The target was a glutathione S-transferase from Sneathiella.

Target sequence: MSDTILVIGNKRYSSWSLRGWLAARLSGLDFTEVLVPLYRADTPERLKEVNPKAPPKVPSLLIGDNAIWDTLAICEYLAERFPEAKLWPEDTFTRAHARSVVAEMHSSFAALRDHIPMDLSKHLAYEAQPADVAADIARICEIWRQCRADYSAAGPYLFGQISVADVFFAPVLVRFHSRSIPLDDVCQAYFDTLWALLEFVDWRSAAEKEEWVITDYGPK

Starting nanobody, numbered sequentially along the chain: QVQLQQSGGGLVQAGGSLRLSCAASGRIPVNIVVGWFRQAPGKEREFVGGISGYFGFTTYADSVRGRFTISRDDAKATVYLQMNSLKPEDTAVYYCATASFDDGAVTPSEYKIWGQGTQVTVSS

Predicted complex (target, then binder):
Amino acid sequence: MSDTILVIGNKRYSSWSLRGWLAARLSGLDFTEVLVPLYRADTPERLKEVNPKAPPKVPSLLIGDNAIWDTLAICEYLAERFPEAKLWPEDTFTRAHARSVVAEMHSSFAALRDHIPMDLSKHLAYEAQPADVAADIARICEIWRQCRADYSAAGPYLFGQISVADVFFAPVLVRFHSRSIPLDDVCQAYFDTLWALLEFVDWRSAAEKEEWVITDYGPK
Amino acid sequence: QVQLQQSGGGLVQAGGSLRLSCAASGRIPVNIVVGWFRQAPGKEREFVGGISGYFGFTTYADSVRGRFTISRDDAKATVYLQMNSLKPEDTAVYYCATASFDDGAVTPSEYKIWGQGTQVTVSS
Repeated sequence: MSDTILVIGNKRYSSWSLRGWLAARLSGLDFTEVLVPLYRADTPERLKEVNPKAPPKVPSLLIGDNAIWDTLAICEYLAERFPEAKLWPEDTFTRAHARSVVAEMHSSFAALRDHIPMDLSKHLAYEAQPADVAADIARICEIWRQCRADYSAAGPYLFGQISVADVFFAPVLVRFHSRSIPLDDVCQAYFDTLWALLEFVDWRSAAEKEEWVITDYGPK
Repeated sequence: QVQLQQSGGGLVQAGGSLRLSCAASGRIPVNIVVGWFRQAPGKEREFVGGISGYFGFTTYADSVRGRFTISRDDAKATVYLQMNSLKPEDTAVYYCATASFDDGAVTPSEYKIWGQGTQVTVSS
């Protein structure tokens, strides 16, 4: 019996939960999911009940009496615990580049995040985006093009082999898909590669089957 | 930074209704929640209910469920608290507040932007 728990939010909506979950799956960790509905005013109280030793955030990795929060911290823990999973590139400077890209995705792109939610229930026709959102999209595509130019000989993922960098961009694929964002051939090839990742397919299939709704408190 | 301006409130007889407004300055990001709180004299501030910015999910405290309704008008960047079947126990200063909800949780300590407060007084 595993006493390792990953606390996550709605699979349809939670970008950070997707990142933590993908990292855990790719690492080979044996874990139990605990799902908490997000985007409700009482979500913090629900999370305190499940994860009293950490801030009320998702994802959180619970191992016995220990809690690890913030998706980057979870990824670094998993990389240390499961070195054979090669969650970061082996080459020192390739790994440094991957960490730079992941840090940029972690801390940036506020216009994109604020305007185009992660929502697996949506696949809308393309519409022109506000200039600040378009700039965020352009920067992400610039990162993808540069990495694919630099690392394509090593494999089809961003830095060649699958890594935390791909984990961090998986939610961006959902945002882009939801609004049919046009991509050039290089970016589209990367999109298609990551979209077909079996663990990502598993997540999207599970998200499609989510049927729980918090209706006890809302208007009838 | 988002700023909140409250309006509405006042004196009402038991059984009556009031609507409070909470207007935000500027665009409401998809990743925020608007919560309503109240504080009666000598008591701690308590949660009344809330609504998410993009998804529209509502939550209510048990003491107001069925009597209060939260709604929003995205064009006006305004959230409303409709209070029906008011009781003297509902007398309090009512506050709206926002917190960021970037796939993480929101705690009471994470409600960092507060409206100025609106008095509601329910006479018996």

Effects on binding were assessed from models of the complex, so structures and outcomes alike were computed, not measured.

The first nanobody mutant, V106I with E110D in CDR3, was predicted to bind better than the start. The contacts did not explain why: residue 106 only grazed target P44 before and after, neither acid at 110 held a steady contact, and binder N31 lost a hydrogen bond to target D114. This mutant became the working design.

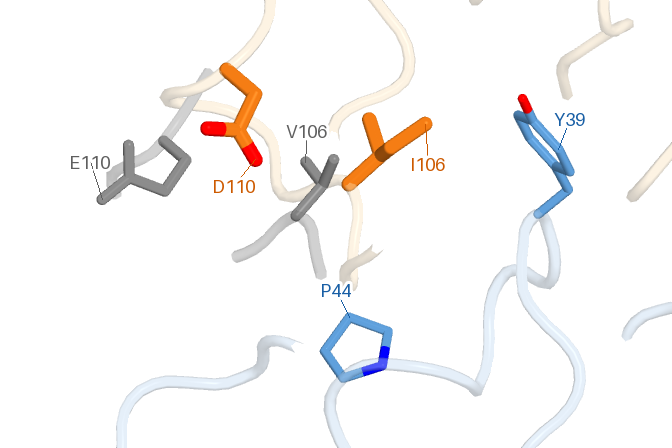
V106I and E110D are shown with target Y39 and P44, with old side chains gray, new ones orange and target residues blue. Dashes in these pictures mark polar contacts in a single prediction; the description keeps to bonds found in a majority of the models.

R27L in CDR1 with F55G in CDR2 was expected to reduce affinity greatly. R27 had formed a salt bridge with target D132, and F55 had packed against target Y13 and Y39. Leucine has no charge and glycine no ring, so either loss may have mattered, but the mutant could not be placed reliably on the target. It was discarded.

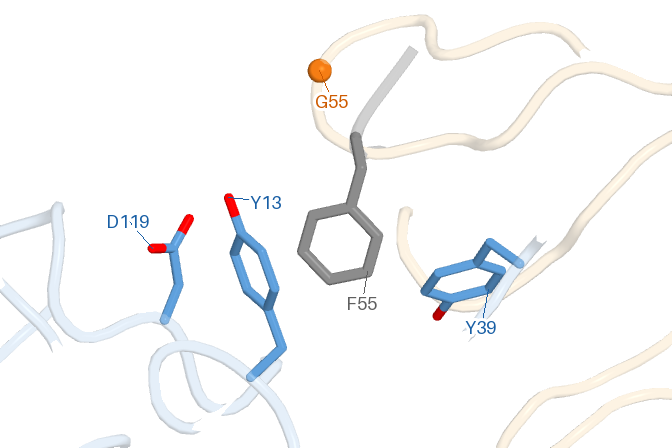
F55G is shown with target Y13, Y39 and D119, with the mutant laid onto the earlier pose.

F55Y with T107L in CDR3 scored above the working design. The pose shifted, and Y55 kept target Y13 but exchanged Y39 for D119 and a hydrogen bond to the M118 backbone. Where threonine had made no lasting contact, L107 lay against target P44 and P56, whose nonpolar rings suit leucine. Binder N31 also gained hydrogen bonds to the target backbone at R113 and D114. Both mutations were kept.

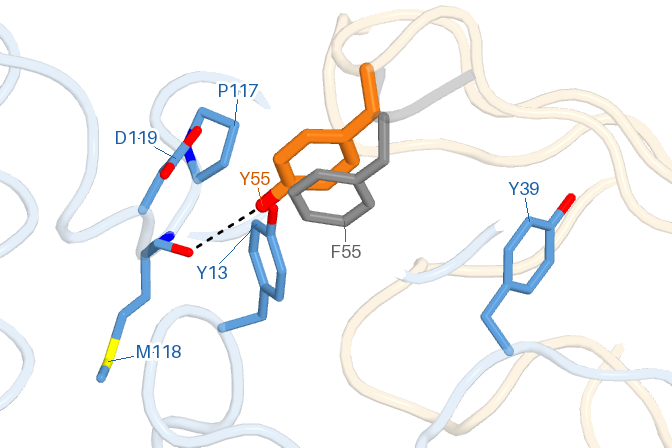
F55Y is shown with target Y13, Y39, P117, M118 and D119.

The CDR3 combination I106V, L107D and D110E was computed to be unfavorable. In the working design, I106 now rested on target Y39, R40, A41 and P44, whereas the shorter valine only brushed P44. Aspartate at 107 gave up both target prolines. Either acid at 110 paired with target K57, so lost nonpolar packing seemed the likelier cause. The working design stood.

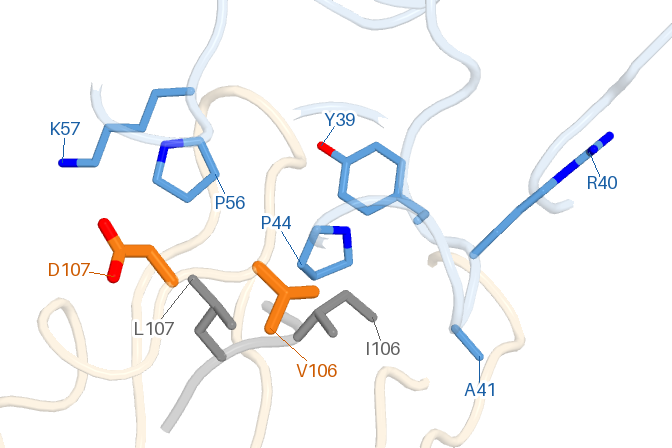
I106V and L107D are shown with target Y39, R40, A41, P44, P56 and K57.

With I32A in CDR1 and G53L in CDR2, predicted binding was improved. I32 had touched target D114, but neither new residue made a steady contact. The benefit may have been indirect, since binder R27 gained a hydrogen bond to target H115 and binder F57 settled against target Y13 and Y39. The pair was carried forward.

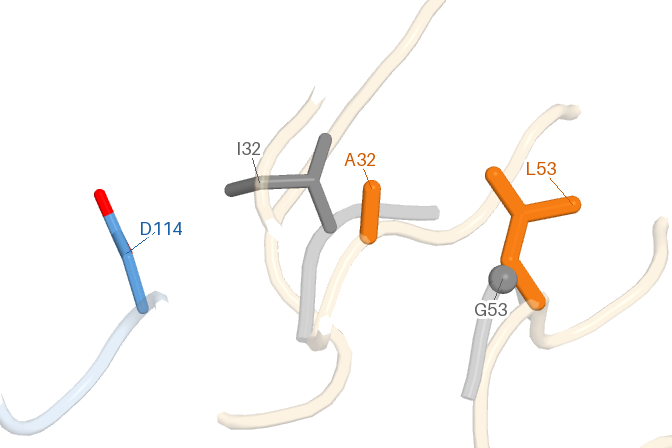
I32A and G53L are shown with target D114.

G50S in CDR2 with G104A in CDR3 scored far below the working design. Both glycines had lightly touched target Y39, and only A104 still did. Binder D103 lost its backbone hydrogen bond to target K57, and binder I106 left target A41. Glycine allows backbone shapes that other residues resist, so replacing it may have disturbed the loops. Neither mutation was kept.

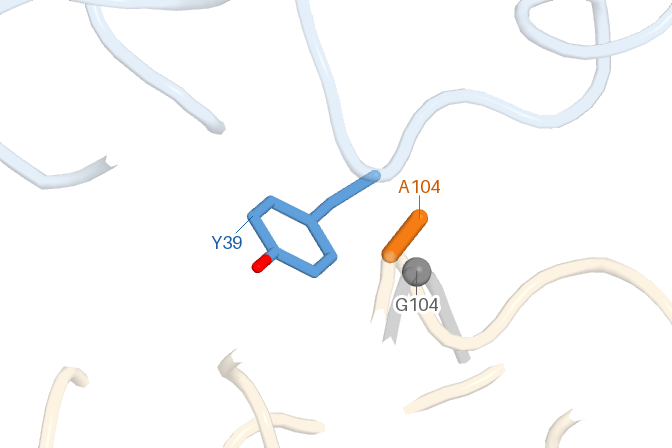
G104A is shown with target Y39.

V30Q in CDR1 with D103W in CDR3 was predicted to bind much worse. Q30 retained the backbone hydrogen bond to target D114 and added a hydrogen bond to target R179, but lost valine's packing on P117. W103 reached target W16 and R113 while giving up the backbone bond to K57. The new contacts apparently did not make up for the old, and the mutant was dropped.

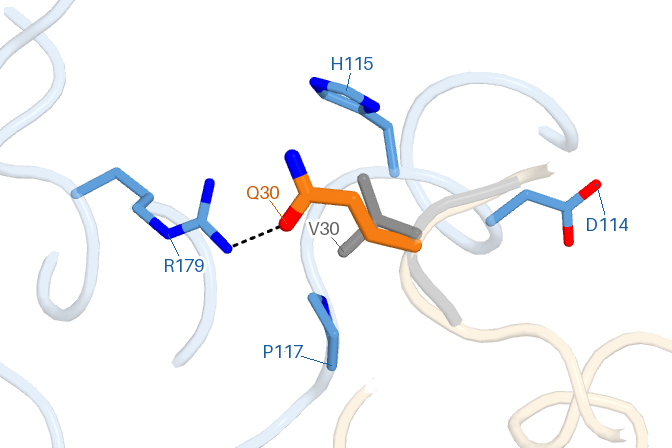
V30Q is shown with target D114, H115, P117 and R179.

Y54R with T59R, both in CDR2, was computed to be strongly unfavorable. R54 stayed on target P117 and made a backbone hydrogen bond with Y217, but lost tyrosine's packing and hydrogen bond at D119. T59 had packed on target Y39 and R40 and bonded to the A41 backbone; the long, charged R59 merely skimmed A41 and P44, suggesting a poor fit beside R40. Both were rejected.

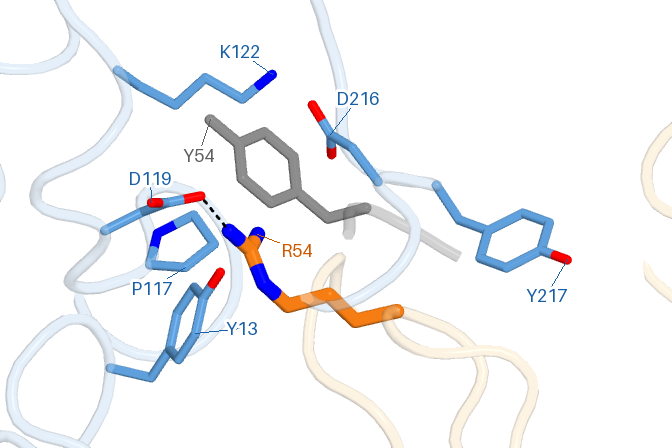
Y54R is shown with target Y13, P117, D119, K122, D216 and Y217.

P29Y in CDR1, together with Y55K and G104A, was expected to reduce affinity sharply. Y29 touched target D114 as proline had. K55 formed a salt bridge with target D119, but lost the bond to M118 and brought its positive charge near target K122. As in the earlier G104A mutant, binder D103 and I106 lost target K57 and A41, respectively, casting suspicion on that shared mutation. The working design was retained.

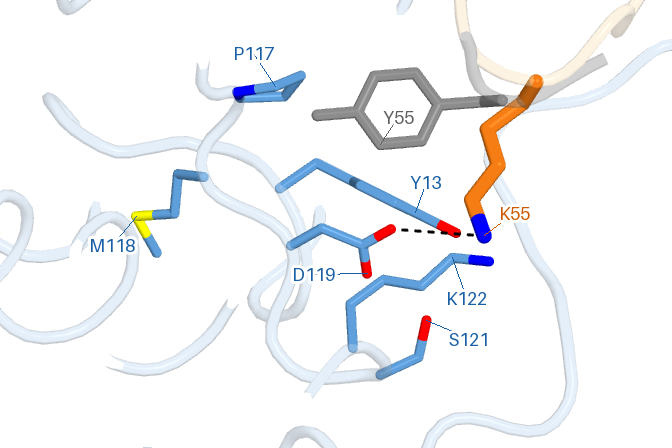
Y55K is shown with target Y13, P117, M118, D119, S121 and K122.

The CDR2 mutant Y55F, G56H and T58V was computed to be favorable. The restored F55 lacked the hydrogen bond to target M118 but added P117 to its packing on Y13 and D119, suggesting that the ring mattered more than the hydroxyl. H56 had no steady partner, and V58 only grazed target I214, T215 and D216. All three entered the working design, their separate effects unresolved.

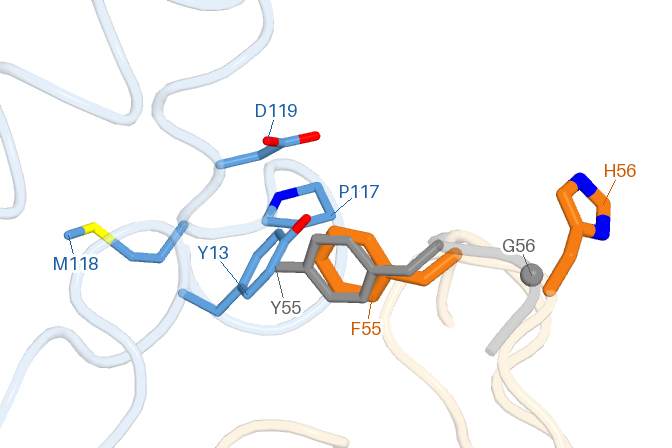
Y55F and G56H are shown with target Y13, P117, M118 and D119.

With R27N and D103G, predicted binding was greatly reduced. Arginine's long, charged side chain had engaged target H115, P130 and D132, and the short, neutral asparagine held none of them. The pose moved, and the backbone at 103 bonded to target S14 instead of K57. Binder G50 and A105 also lost contacts with target Y39. The mutant was set aside.

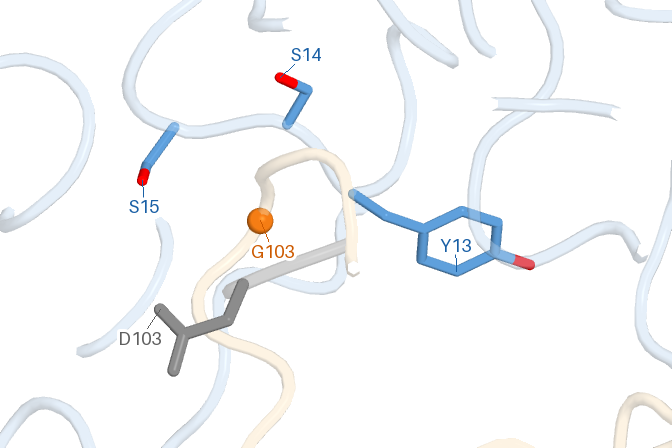
D103G is shown with target Y13, S14 and S15, with the old binder laid onto the new pose.

Y54K with I106V scored far below the working design. No reliable pose emerged, so the new contacts were unknown. The mutations removed the ring that had lain on target P117 and D119 and shortened the side chain covering target Y39, R40, A41 and P44, plausibly weakening both patches. Neither was adopted.

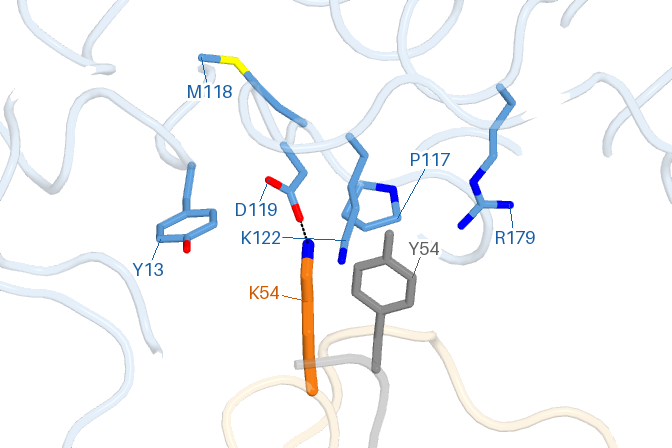
Y54K is shown with target Y13, P117, M118, D119, K122 and R179.

G50R with F55Y was predicted to bind worse. Y55 kept phenylalanine's packing partners and regained the bond to target M118. R50 packed on target Y39, but the pose shifted and the backbone hydrogen bonds from binder residues 50 and 51 to Y39 disappeared. Since tyrosine at 55 had been tolerated earlier, G50R was the likelier cause. The working design did not change.

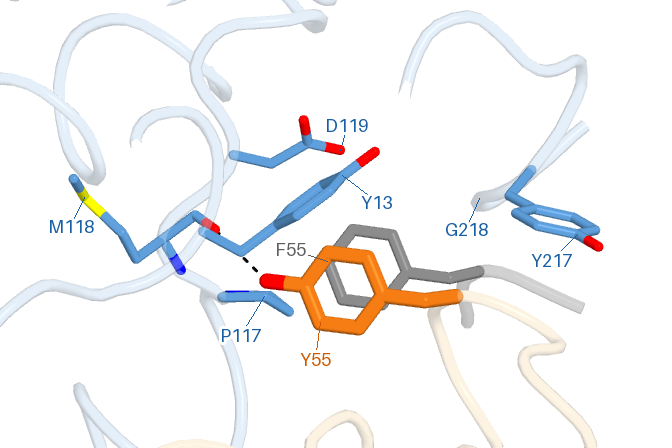
F55Y is shown with target Y13, P117, M118, D119, Y217 and G218.

I51V, Y54G and T59P in CDR2 were computed to be highly unfavorable. In a shifted pose, V51 lost the backbone bond to target Y39, and G54 had no side chain to cover target P117 and D119. P59, which cannot donate a hydrogen bond, still touched target Y39 but lost R40 and the bond to A41. These mutations were discarded.

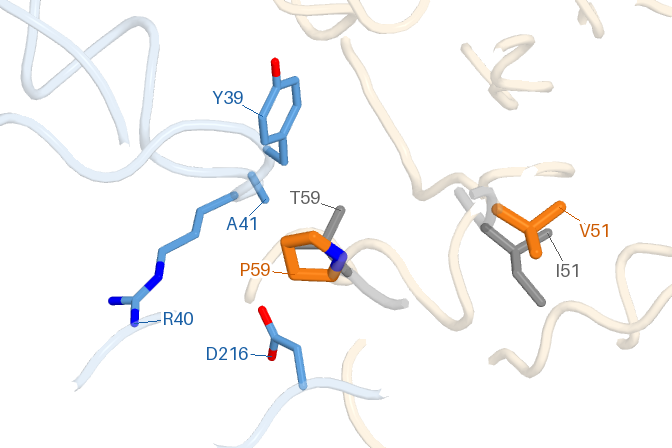
T59P and I51V are shown with target Y39, R40, A41 and D216.

Y54W with D102W in CDR3 was expected to reduce affinity markedly. W54 packed on target P117, K122 and R179 and hydrogen-bonded to D119, although neighboring binder F55 lost P117. W102 gave up aspartate's salt bridge with target R175 and found no replacement. That loss, or crowding by the larger rings, may have outweighed the gains, and the mutant was not kept.

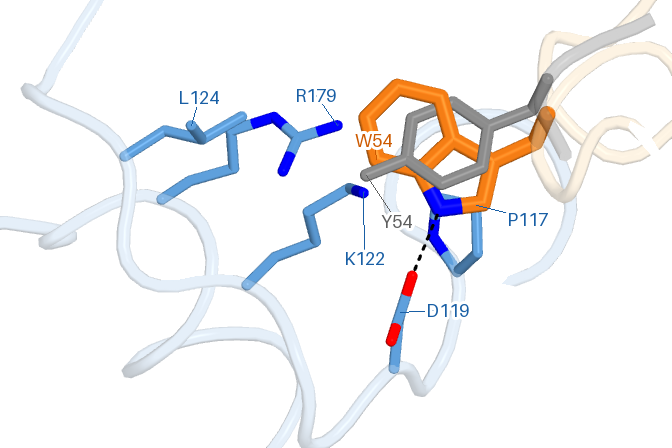
Y54W is shown with target P117, D119, K122, L124 and R179.

The best design overall carried I32A, G53L, G56H, T58V, V106I, T107L and E110D. It was predicted to bind far better than the start, with a confidently modelled interface.

Final sequence: QVQLQQSGGGLVQAGGSLRLSCAASGRIPVNAVVGWFRQAPGKEREFVGGISLYFHFVTYADSVRGRFTISRDDAKATVYLQMNSLKPEDTAVYYCATASFDDGAILPSDYKIWGQGTQVTVSS

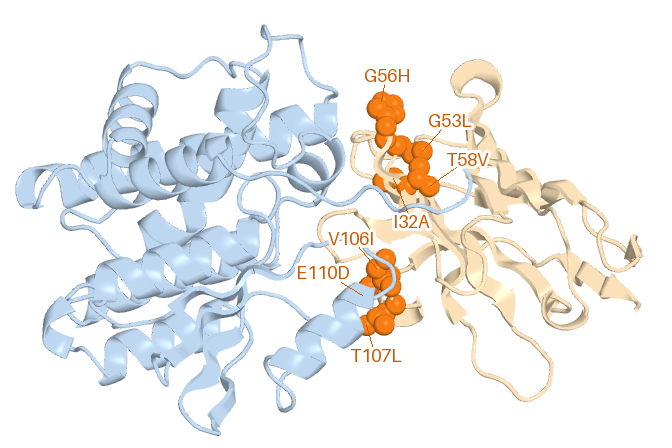
The final complex is shown with the target pale blue, the binder pale orange and side chains that differ from the start as orange spheres.

Because mutations were always combined, preferences at single positions remained inferences. The predictions favored covering the target surface from Y39 to P44 with nonpolar binder residues, notably I106, L107, F101 and F57, supported by a compact T59 and by backbone hydrogen bonds from G50 and I51 to target Y39. Around target Y13, P117 and D119, they favored tyrosine at binder position 54 and phenylalanine or tyrosine at 55. Binder V30 and N31 held the target backbone at R113 and D114.

Complementary charges completed the modelled interface: binder R27 with target D132, binder D102 with target R175, binder D110 with target K57, and framework R65 with target D216. The backbone of binder D103 also held target K57. On the binder, the predictions argued against replacing G50, D103 or G104, shortening I106, removing the charge at 27 or 102, placing an acid at 107, or introducing basic side chains at 54, 55 or 59.